The target is a hemerythrin domain-containing protein from Hyphomicrobiales.

Target sequence: MTSSETPQKSPVGDNAPAGVAVTLRHYLKEQGRFCDRLETMADLLPDGVDSRDCLLMAQNIVPLVKRAHDFEEHEVYPLLLAMPDMAEQMKATLERLRFEHLGDEEFASDLCLSLRQFVTEREQCNVESLAWMLRGFFEGLRRHIAFEREYLLPLVERHAA

Starting minibinder: SKEKRKEKAKKVIEILKERFDRIEKFAFKKLDDDDDDDDDDKKKKAKKKFRKAKNAKDVDAEDLEQLEIIKALLEFRKKLDKMEERILKKYLGD

Predicted structure:
């Protein structure tokens, strides 16, 4: 009469860093695939880019990064900061990542407008500038998500139940 | 506080400038590619060609490509300036 009477007041397994880790992994993969699609688009500009695909990319770029950023800041960061031996080093790292989120969201917003301009006002679009904007964005995002994949995801997975 | 929000805006702007600086460095490398001249001489040559090329008929294909790169860099600078304005307005408020 034994382990079933052990207090189960800690909900760690039920409130599941494992669920947080799975979701984080999903967002990191989603962003990586999106970067691959942006790179393909940049390589095919201007004549190899389908207008419908371009408008879909423009429509999705801001929501895609914002969903990931919101999840990380509301679900991942509190979990990491609650770990007893990580708080000070982690605070500085997460603060830098918050600034990267904000910067990437601003960049994504501007890129959304530039992609729409390419489709609707092509003659007023500097295509070389657009290709460079795409590359600046996806290379920066790749570095951001690679850091999270290498250093944040293992910490969340290690504390999964 | 207003000072705290100003520091946040500065850091976001620093991130954006890092991203733009990487692209500008890449663009300048394209201008310097396959050339033994130092960077200063190359920039002087590009500026001279740009001022001289008020008429596109007087510019060969290589010079036209360099003019498009310079035009794209000016557009980058303009976009960065607008992003900075948006960020400052957002964080400092009106």
């Amino acid at each position: 009469m034994t382990s079933s009477e052990t207090p189960q007041k800690s909900p760690v397994g039920d409130n599941a860093p494992a669920g947080v880790a799975v979701t984080l992994r999903h967002y990191l993969k989603e962003q990586g695939r999106f970067c691959d699609r942006l790179e393909t688009m940049a390589d095919l500009l201007p004549d190899g880019v389908d207008s419908r695909d371009c408008l879909l990319m423009a429509q999705n770029i801001v929501p895609l990064v914002k969903r990931a950023h919101d999840f990380e800041e509301h679900e991942v960061y509190p979990l990491l900061l609650a770990m007893p031996d990580m708080a000070e080093q982690m605070k500085a790292t997460l603060e830098r990542l918050r600034f990267e989120h904000l910067g990437d969201e601003e960049f994504a917003s501007d890129l959304c407008l530039s992609l729409r301009q390419f489709v609707t006002e092509r003659e007023q679009c500097n295509v070389e500038s657009l290709a460079w904007m795409l590359r600046g964005f996806f290379e920066g995002l790749r570095r951001h998500i690679a850091f999270e994949r290498e250093y944040l995801l293992p910490l969340v997975e290690r504390h999964a139940a | 506080s207003k000072e705290k929000r100003k520091e946040k805006a500065k850091k976001v702007i620093e991130i954006l400038k890092e991203r733009f600086d990487r692209i500008e460095k890449f663009a300048f490398k394209k201008l310097d590619d396959d050339d033994d001249d130092d960077d200063d001489d190359k920039k002087k040559k590009a500026k001279k060609k740009f001022r001289k090329a008020k008429n596109a008929k007087d510019v060969d294909a290589e010079d036209l490509e360099q003019l498009e790169i310079i035009k794209a860099l000016l557009e980058f600078r303009k976009k960065l300036d607008k992003m900075e304005e948006r960020i400052l307005k957002k964080y400092l408020g009106d």

All structures here are computed, so every effect on binding is a prediction and not a measurement.

## Position 72

What does proline in place of Ala72 do to the binder's third helix? The variant scores level with the starting design, which remains the incumbent. Proline keeps alanine's contacts with the target's Glu128 and Trp132 but loses Ser129, and binder Val12 slips off target Phe99. Proline usually strains a helix, yet the model tolerates it here.

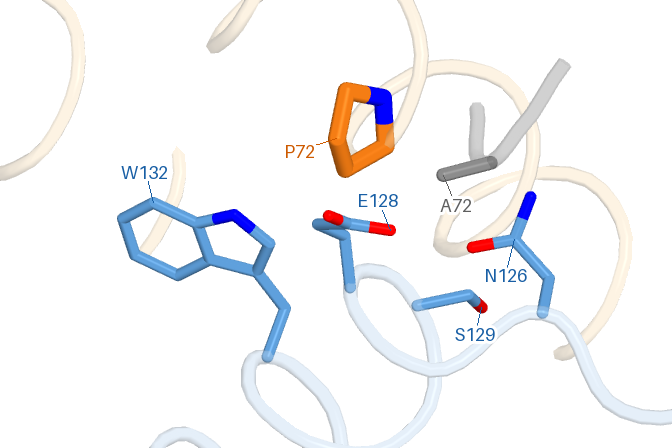
Proline in place of Ala72 near target Glu128, Ser129 and Trp132, with the old side chain gray, the new one orange and the target's residues blue. The close-ups each come from a single predicted structure, whose polar contacts are dashed; the text follows the consensus of the predictions, so the two can differ.

## Positions 69 and 73

How does the same helix fare with leucine in place of Ile69 and alanine in place of Leu73? It comes out far behind in the prediction. Both original residues lie against the target's Trp132, and the variant has no reliable placement. Alanine probably leaves the large ring less covered, though either mutation could be responsible.

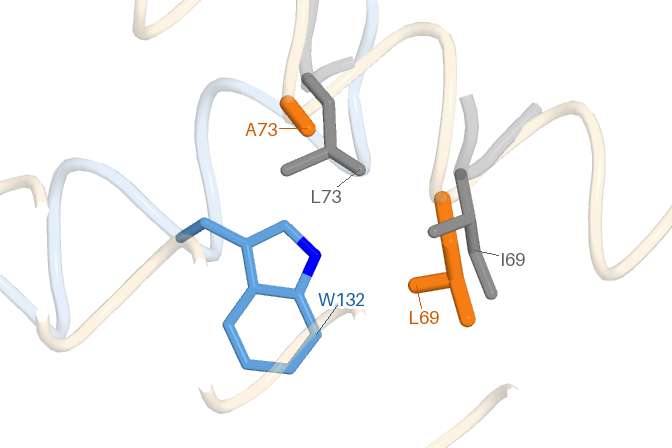
Leucine at 69 and alanine at 73 beside target Trp132.

## Position 83

What about leucine in place of Met83, further along helix 3? This scores far below the incumbent. Methionine rests on the target's Phe107 and Asp110, while the leucine variant cannot be docked with confidence. Both are hydrophobic, so shape may be the issue: methionine is slender and flexible, and leucine is branched.

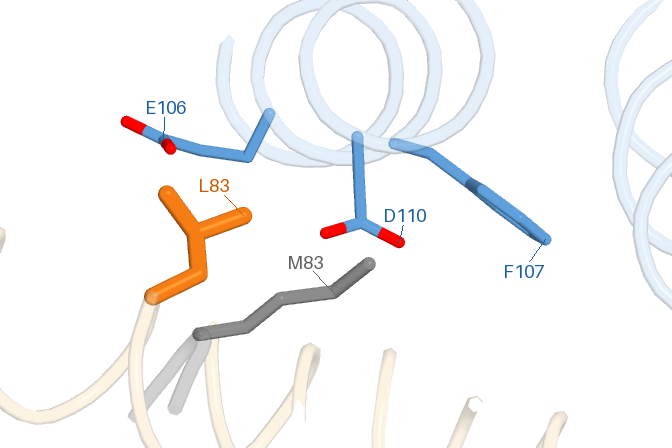
Leucine at 83, overlaid on the earlier design's pose, near target Glu106, Phe107 and Asp110.

## Positions 83 and 91

What happens with arginine in place of Met83 and lysine in place of Tyr91? The pair falls far behind in the prediction, with no dependable pose. Binder Tyr91 only grazes target Leu102, so suspicion falls on position 83, where a charge replaces methionine's nonpolar contact with Phe107. The trial cannot separate the two.

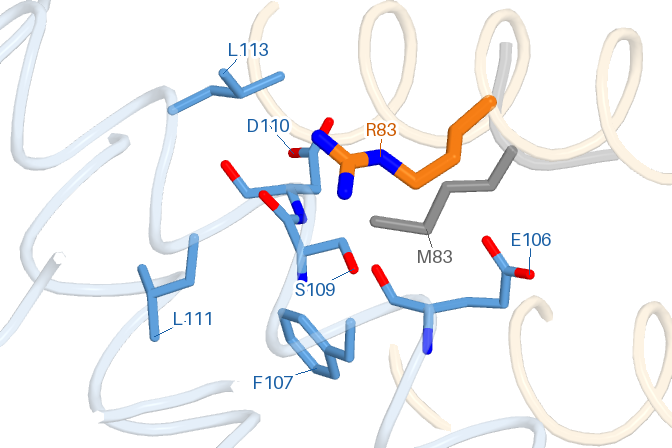
Arginine at 83, overlaid on the earlier design's pose, near target Glu106, Phe107 and Asp110.

## Position 19

Can helix 1 take glutamate in place of Arg19? The mutation scores far below the incumbent. Arginine forms a salt bridge with the target's Asp104 and lies along Phe107 and Gly140. The variant's placement is uncertain, but glutamate would likely turn that attraction into repulsion.

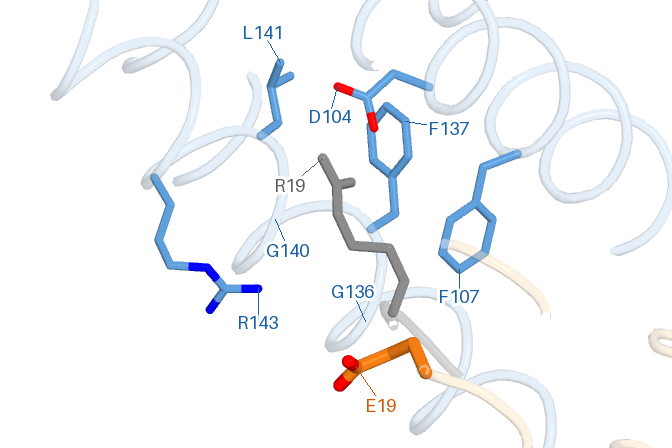
Glutamate at 19, overlaid on the earlier design's pose, near target Asp104, Phe107 and Gly140.

## Positions 22 and 86

What comes of glutamate in place of Arg22 and phenylalanine in place of Arg86? The design lands far behind in the prediction and has no trustworthy pose. On helix 1, Arg22 touches the target's Arg143 despite their like charges, so glutamate looks reasonable on paper. On helix 3, phenylalanine cannot keep Arg86's salt bridge to target Glu106. Either change may account for the drop.

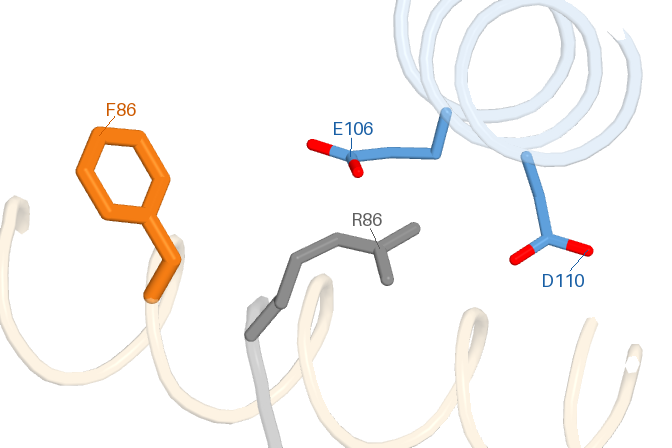
Phenylalanine at 86, overlaid on the earlier design's pose, near target Glu106 and Asp110.

## Positions 27 and 30

How does helix 1 respond to serine in place of Ala27 and glutamate in place of Lys30? It scores far below the incumbent. Alanine touches the target's Trp132, and lysine pairs with its Glu128. The variant finds no convincing placement, perhaps because it puts a polar group by the ring and an acid by an acid.

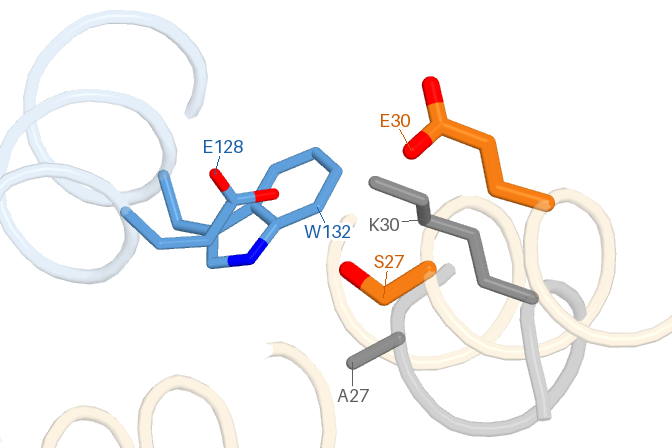
Serine at 27 and glutamate at 30 near target Trp132 and Glu128.

## Position 15

What does serine in place of Ile15 do? It puts the design far behind in the prediction. From helix 1, isoleucine covers the target's Arg96, Phe99 and Glu100. With serine the pose becomes unreliable, plausibly because a small polar side chain offers too little hydrophobic surface.

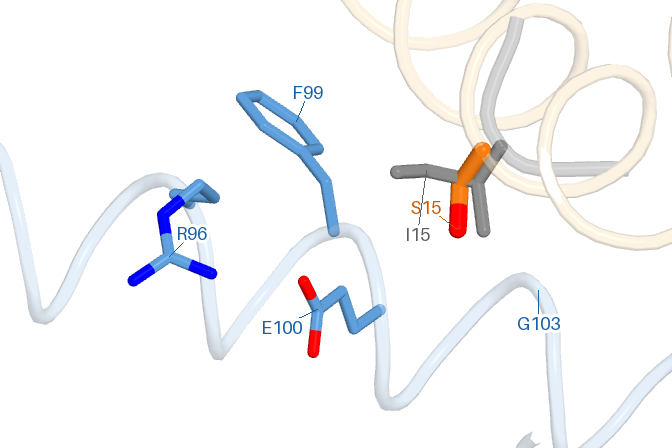
Serine at 15 near target Arg96, Phe99, Glu100 and Gly103.

## Position 75

Does asparagine in place of Glu75 matter? The design scores about even, and the incumbent stays. This helix 3 glutamate only brushes the target's Ser129 and loop residue Asn126. Asparagine settles against both and hydrogen bonds to Ser129, but such a bond may do little more than replace one to water.

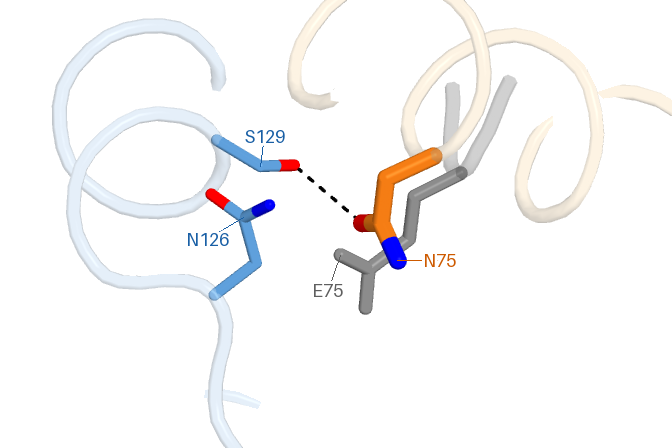
Asparagine at 75 beside target Asn126 and Ser129.

## Position 11

What follows from arginine in place of Lys11, on helix 1? The variant scores above the incumbent and replaces it. Arginine keeps lysine's contact with the target's Phe99 and adds a salt bridge to Glu95, probably helped by its longer reach. Elsewhere, the backbone of binder Phe76 gains a hydrogen bond to target Ser129.

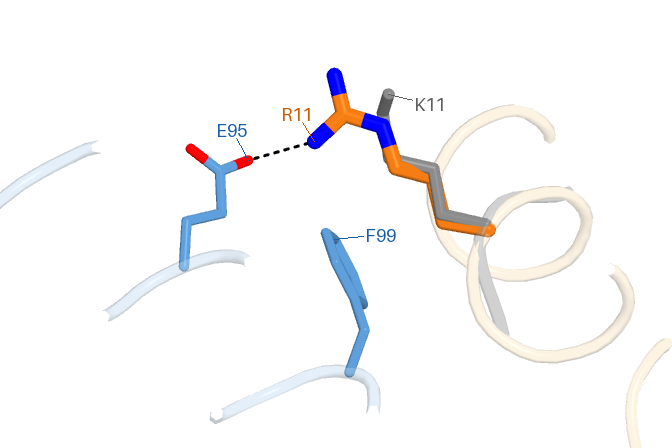
Arginine at 11 beside target Glu95 and Phe99.

## Positions 15 and 68

What if the Arg11 design takes valine in place of Ile15 and lysine in place of Glu68? It comes out ahead in the prediction, and both mutations carry forward. Valine keeps the target's Phe99 and Glu100, trading Arg96 for Gly103, while binder Arg19 picks up packing against Phe107. Unlike serine, valine preserves a branched, nonpolar surface. Position 68 makes no stable target contact with either residue, but its share of the gain is unknown.

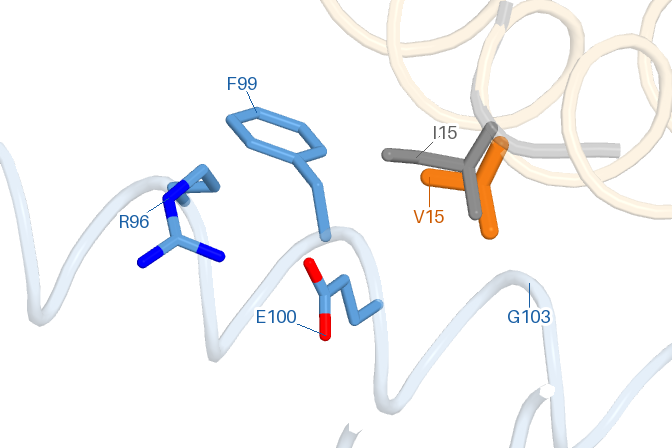
Valine at 15 among target Arg96, Phe99, Glu100 and Gly103.

## Positions 69 and 83

How do threonine in place of Ile69 and histidine in place of Met83 fare? Together they score far below the incumbent. Threonine still touches the target's Trp132, and binder Leu73 gains contact there. Histidine hydrogen bonds to Asp110 and meets Glu106, but gives up Phe107. Binder Ala72 and Glu75 also lose contacts with target Ser129. The result fits a preference for methionine at 83, though threonine may contribute.

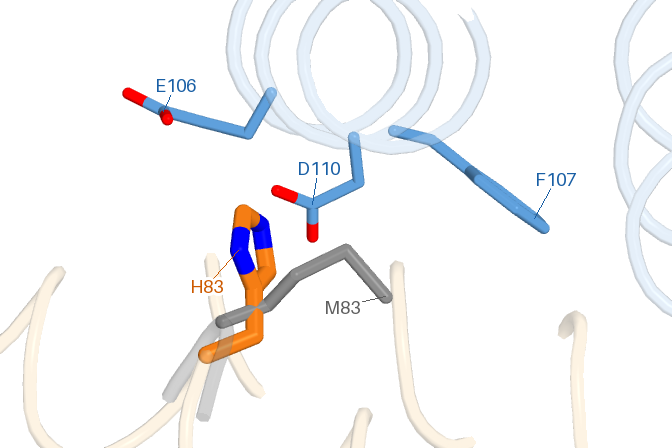
Histidine at 83 near target Glu106, Phe107 and Asp110.

## Position 86

What about histidine in place of Arg86? The variant comes out behind in the prediction. In the incumbent, arginine forms a salt bridge with the target's Asp110; histidine instead hydrogen bonds to Glu106. Binder Lys79 takes up Asp110 and Phe20 reaches Phe107, but Phe76 leaves Phe107 and two contacts with Ser129 go. A shorter, mostly neutral residue seems less suited to this acidic patch.

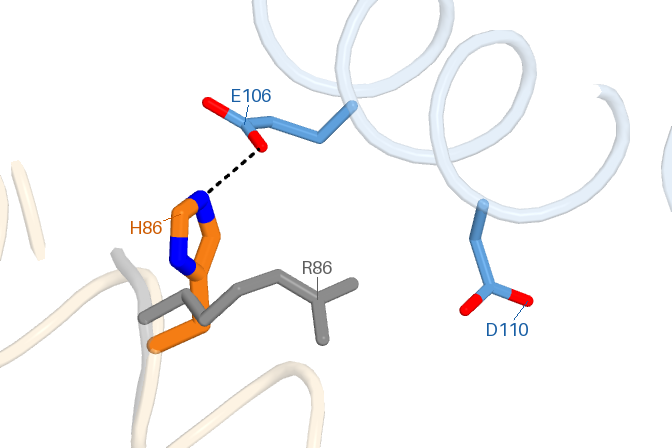
Histidine at 86 beside target Glu106 and Asp110.

## Positions 19 and 22

What results from lysine in place of Arg19 and leucine in place of Arg22? The design scores far below the incumbent and cannot be placed with confidence. Both arginines sit near the target's Arg143, yet removing one charge brings no predicted benefit. Lysine may not reproduce Arg19's fit against Asp104 and Phe107, or Arg22's own packing may matter.

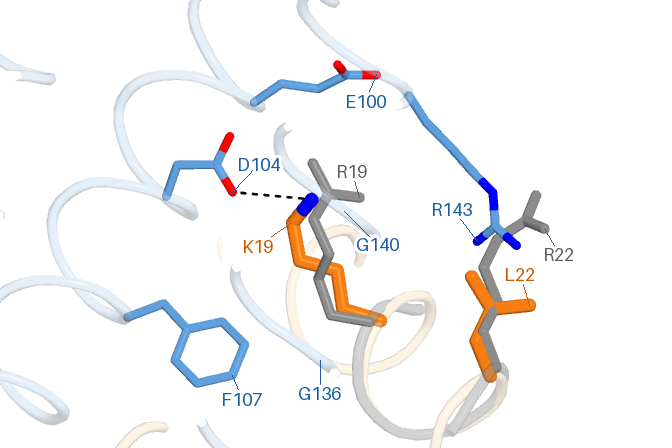
Lysine at 19 and leucine at 22 near target Asp104, Phe107 and Arg143.

## Positions 72 and 76

How does helix 3 do with glycine in place of Ala72 and tryptophan in place of Phe76? The pair comes out ahead in the prediction and joins the incumbent. Tryptophan keeps phenylalanine's contacts with the target's Phe107, Trp132 and Met133, and its backbone bond to Ser129. Glycine loses alanine's packing and its own bond to Ser129, while binder Leu73 gains Trp132. The larger ring may fill the site better, with glycine making room, but neither is tested alone.

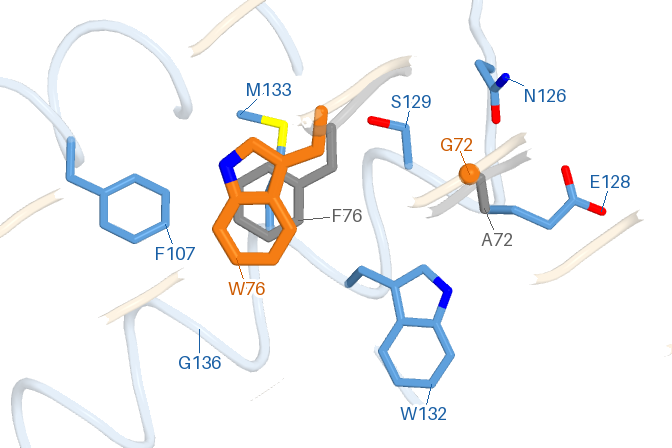
Glycine at 72 and tryptophan at 76 near target Phe107, Ser129, Trp132 and Met133.

## Position 23

What does valine in place of Ile23 change on helix 1? The variant scores on a par with the incumbent, which is retained. Valine holds the target's Trp132 and Arg135 but no longer reaches Gly136, and binder Val15 loses Phe99. The extra carbon appears dispensable.

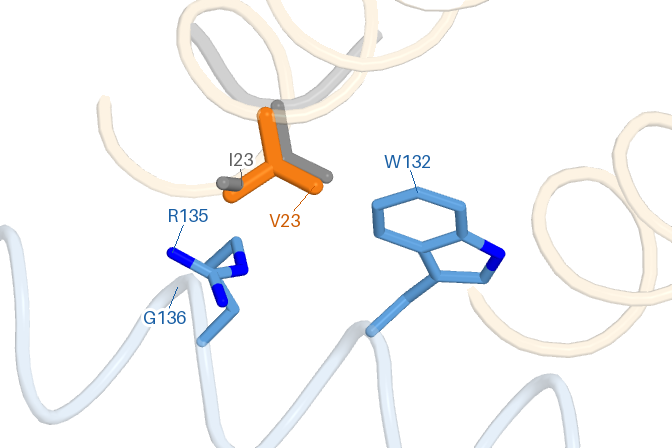
Valine at 23 beside target Trp132, Arg135 and Gly136.

## What the target wants

The best design carries Arg11, Val15, Lys68, Gly72 and Trp76. It scores far above the start, with a confidently predicted interface.

Final sequence: SKEKRKEKAKRVIEVLKERFDRIEKFAFKKLDDDDDDDDDDKKKKAKKKFRKAKNAKDVDAEDLEQLKIIKGLLEWRKKLDKMEERILKKYLGD

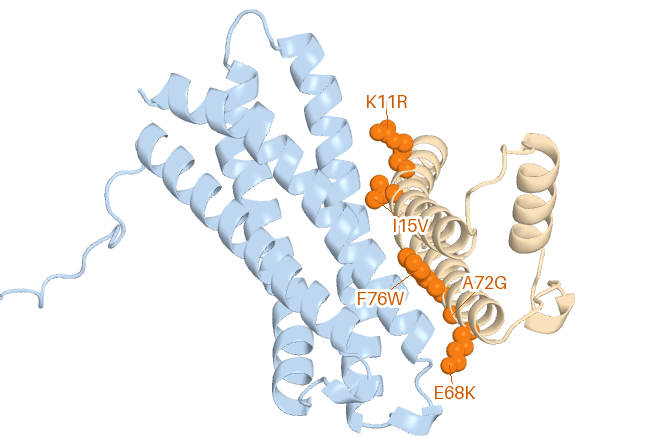
The final complex, with the target pale blue, the binder pale orange and the changed side chains as orange spheres.

The predictions favor nonpolar cover for three aromatic residues on the target. Phe99 takes the binder's Val12 and a branched hydrophobe at 15. Trp132 is surrounded by binder positions 23, 26, 27, 69, 73 and 76. Phe107 meets Leu16, Arg19 and the large ring at 76, where tryptophan is favored in combination with Gly72. Nearby, methionine beats every alternative tried at 83.

The target's acids favor long, positive partners: Arg11 for Glu95, Arg19 for Asp104, Arg86 for Asp110 and Lys90 for Glu106. Binder positions 23, 72 and 75 allow some variation.

The predictions argue against reversing the charge at 19, placing small polar residues on the hydrophobic contacts, or trading the salt bridge at 86 for a hydrogen bond. Nor do they reward either attempt to remove the like charge at Arg22, although both come with a second mutation.